# Changing a nanobody against an Alteromonas AraC/XylS-type protein

The target is the HTH araC/xylS-type domain-containing protein from an Alteromonas species.

Target sequence: MARPKRFNTAQDFELQLSRIIEGLIDYHSRLPELERKDIQVAQIAEKLGVSINTLRRWCQEFSGVSAREFLAIYRVEKAKLLLKSGFKSSDVAHQLAFTEHKTFSALFKRHAHKTPSNFANYLFSAETSFLLSTRNYKAIKCLE

Starting nanobody, numbered sequentially along the chain: EVQLVESGGGLVQAGGSLRLSCVASGIILSRLGLAWYRQPPGNERDWVATIFTGFTYYADSVKGRFTVSRDNAKNTLYLQMNSLEPEDTATYYCWDSSSDIWGQGTLVTVSS

Nothing here was tested at the bench, so all structures and binding effects are model predictions.

## Variant 1: T53H, F55Y, Y57W

With T53H, F55Y and Y57W in CDR2, predicted affinity is lower. In the baseline, Thr53 rests against the target's Ser18 and Tyr74, Phe55 lies on Arg19 and Glu22, and Tyr57 grazes Glu22 and Lys78. Enlarging all three may crowd the loop, but the variant cannot be placed reliably, so that is a guess. The starting design stays.

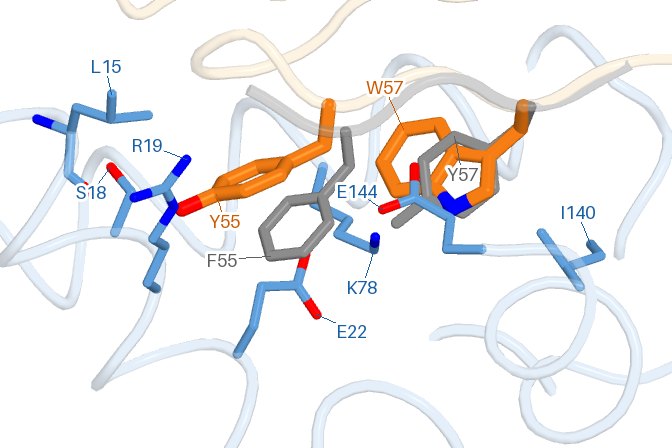
F55Y and Y57W on the earlier pose near target Arg19, Glu22 and Lys78, with old side chains gray, new ones orange and target residues blue. These views use one predicted model apiece and draw its polar contacts as dashes; the text follows the consensus of the predictions, so the two can differ.

## Variant 2: T53G

T53G alone increases predicted affinity. Gly53 gives up threonine's packing and only brushes the target's Leu15 and Ser18. The binder shifts and its Ser30 gains a hydrogen bond to target Glu77, though contacts with Phe119 and Lys114 are lost. Removing the branched side chain may let the loops settle better. This becomes the baseline.

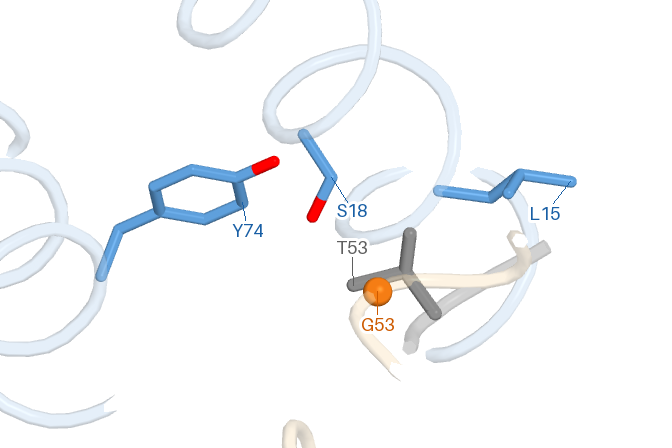
T53G beside target Leu15, Ser18 and Tyr74.

## Variant 3: L34A, G53S

Together, L34A and G53S are predicted to be neutral. Ser53 adds a hydrogen bond to target Ser18, while CDR1 position 34 makes no lasting contact either way. An exposed hydrogen bond may gain little because it replaces bonds to water. Neither change is kept.

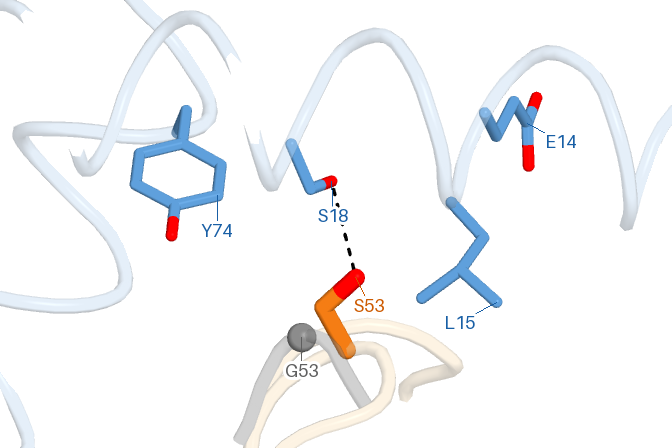
G53S with target Leu15, Ser18 and Tyr74.

## Variant 4: G53F, G54F, S98K

With G53F, G54F and S98K combined, computed binding goes up. Where the glycines made only glancing contact, Phe53 packs against the target's Phe70 and Tyr74, and Phe54 covers Gln11, Glu14 and Leu15. The added burial plausibly outweighs the loss of CDR3 position 98's backbone hydrogen bonds to target Glu77 and Lys80. All three changes carry forward.

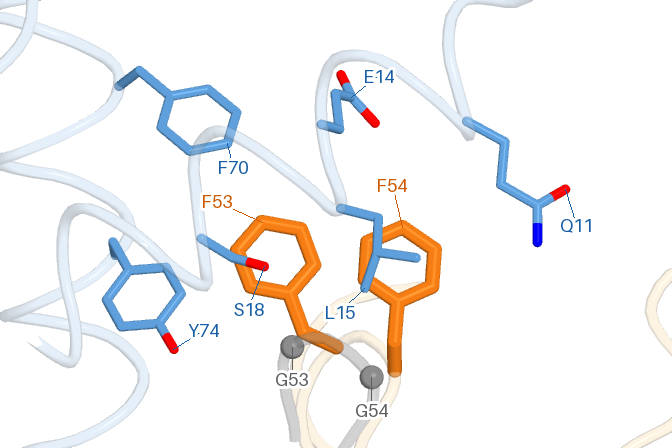
G53F and G54F among target Gln11, Glu14, Leu15, Phe70 and Tyr74.

## Variant 5: I28T, F54G

Predicted affinity decreases with I28T and F54G. CDR1 position 28 has no steady contact as either residue, while Gly54 loses the ring's packing on target Gln11, Glu14 and Leu15. That makes F54G the likelier cause. The baseline is unchanged.

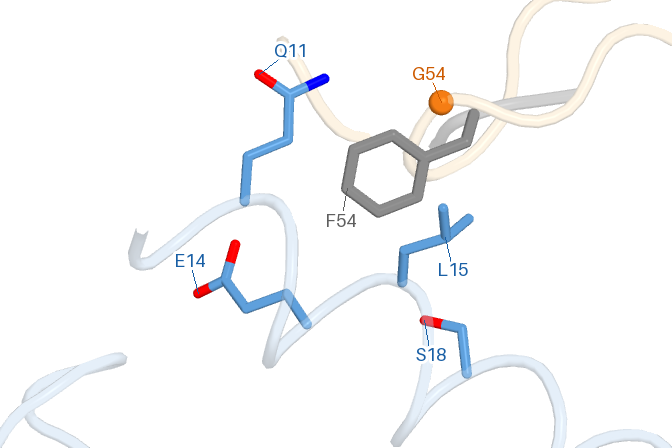
F54G near target Gln11, Glu14 and Leu15.

## Variant 6: F54G

On its own, F54G is predicted to be deleterious. The same packing disappears, and the binder's Phe55 moving onto target Leu15 evidently does not compensate. Phe54 therefore contributes in this baseline, and it stays.

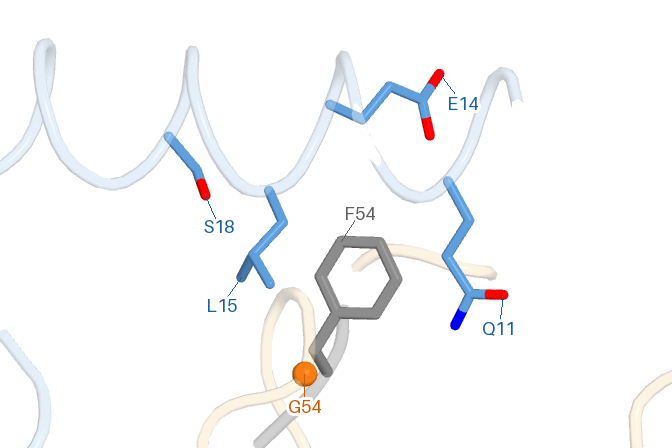
F54G alone, facing target Gln11, Glu14 and Leu15.

## Variant 7: L32F, L34G, F53G, F54G

With L32F, L34G, F53G and F54G, predicted affinity is higher. In CDR1, Leu32 packed only on target Glu77, but Phe32 also reaches Phe70, Ile73 and Tyr74, taking over the aromatic patch that Phe53 vacates. Gly53 and Gly54 touch lightly, and Gly34 makes no stable contact.

As the pose adjusts, the binder's Ser30 bonds to target Glu77 and its Arg31 to the Ser63 backbone. My inference is that serving this patch from CDR1 makes the two CDR2 rings dispensable, although no change is isolated. This is the new baseline.

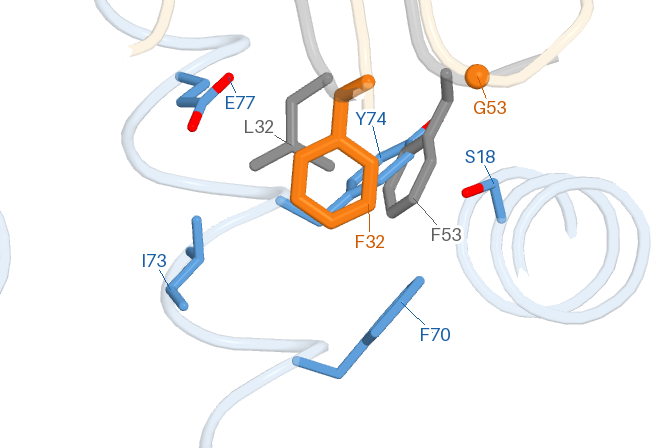
L32F and F53G by target Phe70, Ile73, Tyr74 and Glu77, with the old binder laid onto the new pose.

## Variant 8: F32L, S97Y

F32L with S97Y makes computed binding go down sharply. The binder adopts a different pose, with Leu32 on target Val65, Phe70 and Ile73 but off Tyr74 and Glu77. In CDR3, Tyr97 still bonds to target Glu77 but loses serine's backbone bond to Lys80. Either the missing ring at 32 or the extra bulk at 97 could be responsible. Both changes are dropped.

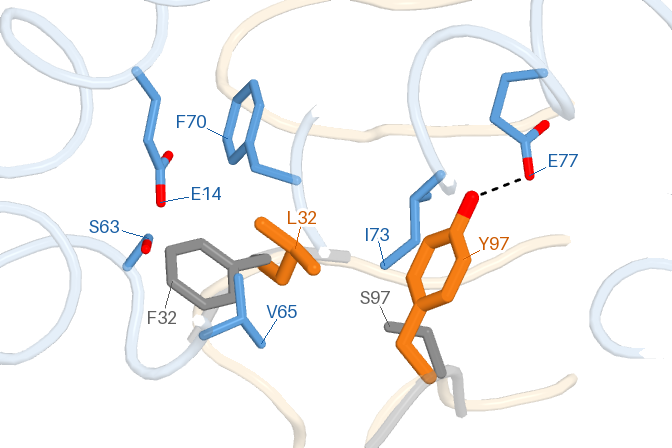
F32L and S97Y near target Val65, Phe70, Ile73 and Glu77, with the old binder superimposed on the new pose.

## Variant 9: R31T, F32L, G53S

For R31T, F32L and G53S, predicted affinity is much lower. Thr31 keeps a hydrogen bond to target Glu14 but loses arginine's salt bridge and its reach to Ser63 and Phe70. Leu32 also leaves Phe70, while Ser53 bonds to Ser18. Since G53S was part of a neutral pair earlier, the shortened CDR1 side chains are the main suspects. The baseline holds.

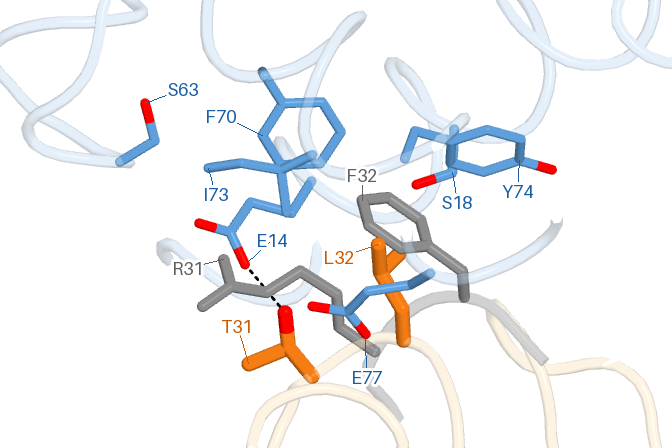
R31T and F32L with target Glu14, Ser63, Phe70 and Tyr74.

## Variant 10: S30G, F55H, S97D, K98N

The set S30G, F55H, S97D and K98N decreases predicted affinity. Gly30 loses the hydrogen bond to target Glu77, and Asp97 puts a negative charge beside that glutamate, where serine had bonded. His55 gives up most of the packing on target Arg19 and Glu22. New bonds from Asn98 to Lys80 and from the CDR1 backbone to Glu77 apparently fall short of compensating. None of these changes is kept.

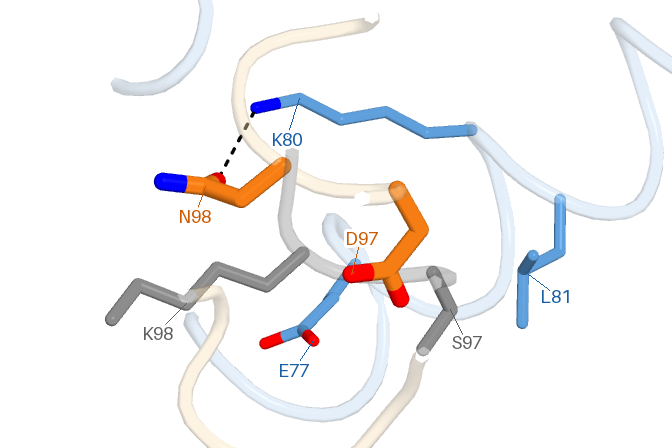
S97D and K98N beside target Glu77, Lys80 and Leu81.

## Variant 11: A35V, I101R

A35V plus I101R is predicted to be beneficial. Ala35, at the end of CDR1, only skimmed target Leu81, whereas the larger Val35 packs on Phe124. Framework residues Tyr37 and Arg45 now meet target Leu123, with Arg45 also bonding to its backbone. CDR3 position 101 has no steady contact before or after, so valine is the likelier contributor. Both changes join the baseline.

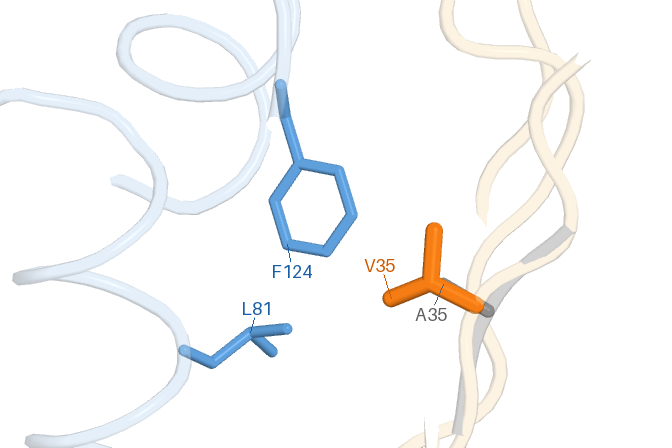
A35V near target Leu81 and Phe124, with the old binder overlaid on the new pose.

## Variant 12: R31L, F55Q, T56Q, Y57M

After R31L, F55Q, T56Q and Y57M, computed binding goes down steeply. Leucine cannot form Arg31's salt bridge to target Glu14. CDR2 also loses the rings of Phe55, which lay on target Arg19, Glu22 and Tyr137, and Tyr57, which lay on Leu132. Thr56 had no steady contact. With no trustworthy pose, the blame cannot be divided. The baseline remains.

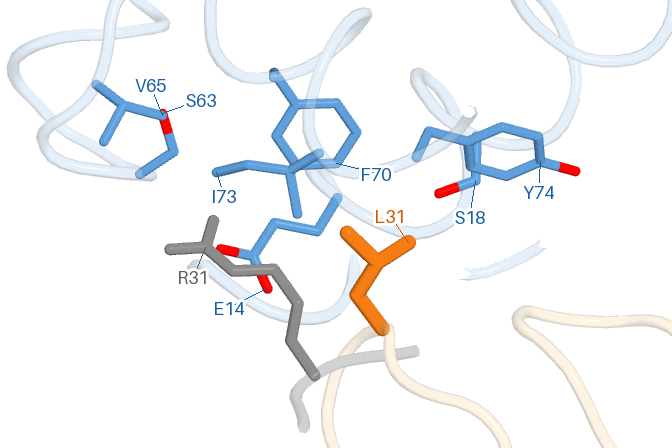
R31L near target Glu14, Ser63 and Phe70.

## Variant 13: W95K

The single change W95K is predicted to be strongly deleterious. Trp95 in CDR3 packs against the target's Lys80, Leu81, Lys84, Leu123 and Phe124, while Lys95 holds no contact. A flexible, charged chain is probably a poor substitute for a broad ring on this nonpolar surface edged with lysines. CDR1 loses contacts too as the binder shifts. Trp95 is retained.

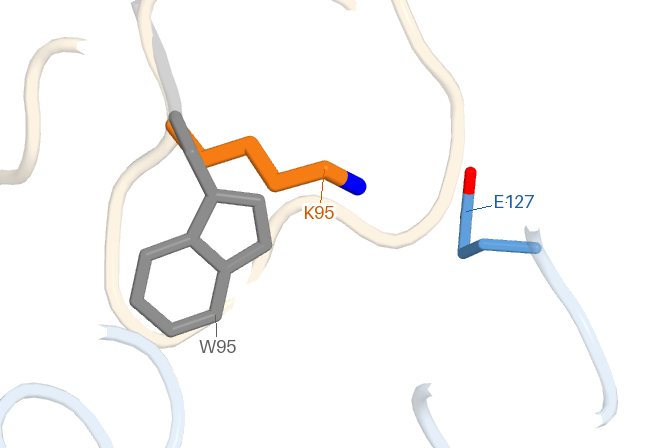
W95K with target Glu127, the old binder laid onto the new pose.

## Variant 14: S30N, R31I, V35A, G54A

Predicted affinity is far lower with S30N, R31I, V35A and G54A. Asn30 loses the bond to target Glu77, Ile31 trades the Glu14 salt bridge for nonpolar packing, and Ala35 no longer reaches Phe124. Several contacts with target Leu123 also go. Ala54 gains contacts with Ser18 and Arg19, seemingly too little to offset these losses. The baseline stands.

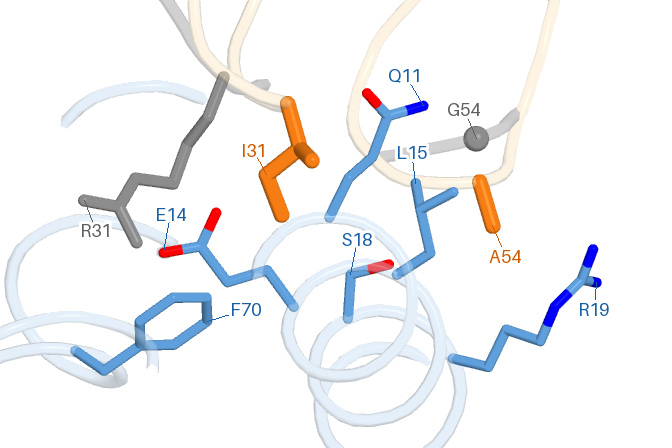
R31I and G54A by target Glu14, Leu15, Ser18 and Arg19, with the old binder placed on the new pose.

## Variant 15: T50S

T50S lowers predicted affinity. Thr50 in CDR2 packs between the target's Leu81 and Leu132, and serine, one methyl group smaller, keeps neither contact. That methyl probably fills a small hydrophobic gap, so threonine stays.

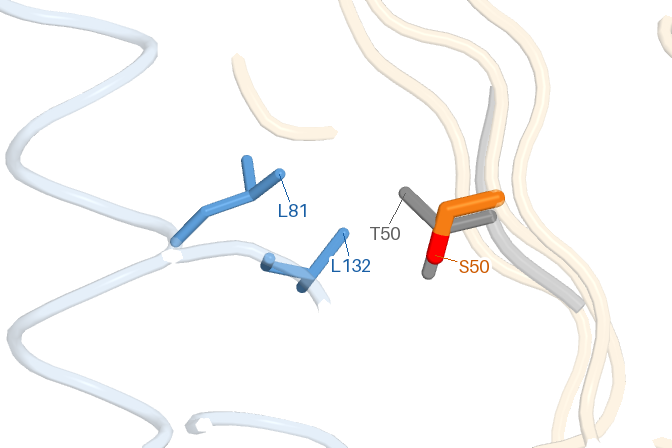
T50S beside target Leu81 and Leu132.

## What this target wants

The best design is variant 11, with a confidently modelled interface and much higher predicted affinity than the start. It carries L32F, L34G, A35V, T53G, S98K and I101R.

Final sequence: EVQLVESGGGLVQAGGSLRLSCVASGIILSRFGGVWYRQPPGNERDWVATIFGGFTYYADSVKGRFTVSRDNAKNTLYLQMNSLEPEDTATYYCWDSKSDRWGQGTLVTVSS

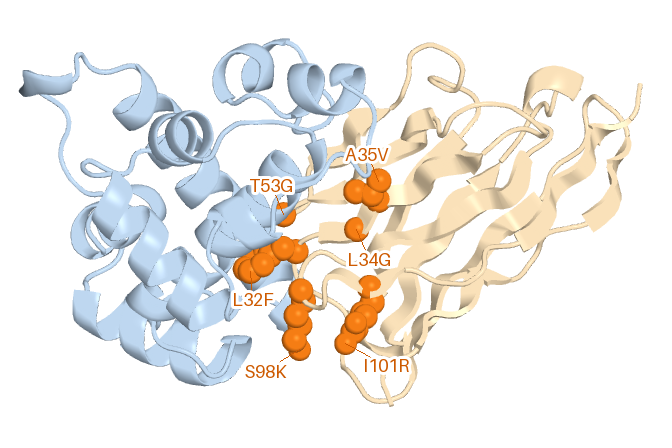
The final complex, with the target pale blue, the binder pale orange and side chains differing from the start as orange spheres.

The predictions favor nonpolar coverage of two target patches. Around Leu81, Leu123, Phe124 and Leu132, single changes support the binder's broad Trp95 and methyl-bearing Thr50, and Val35 probably helps. The patch at Phe70 and Tyr74 appears to suit an aromatic ring, best supplied by Phe32, with glycines at binder positions 53 and 54.

Combined changes suggest, less firmly, keeping Arg31 for the target's Glu14, small hydrogen-bonding serines at 30 and 97 for Glu77, and Phe55 against Arg19 and Glu22. The predictions argue against lysine at 95, an acid beside target Glu77, replacing Arg31 with shorter uncharged residues, and enlarging 53, 55 and 57 together.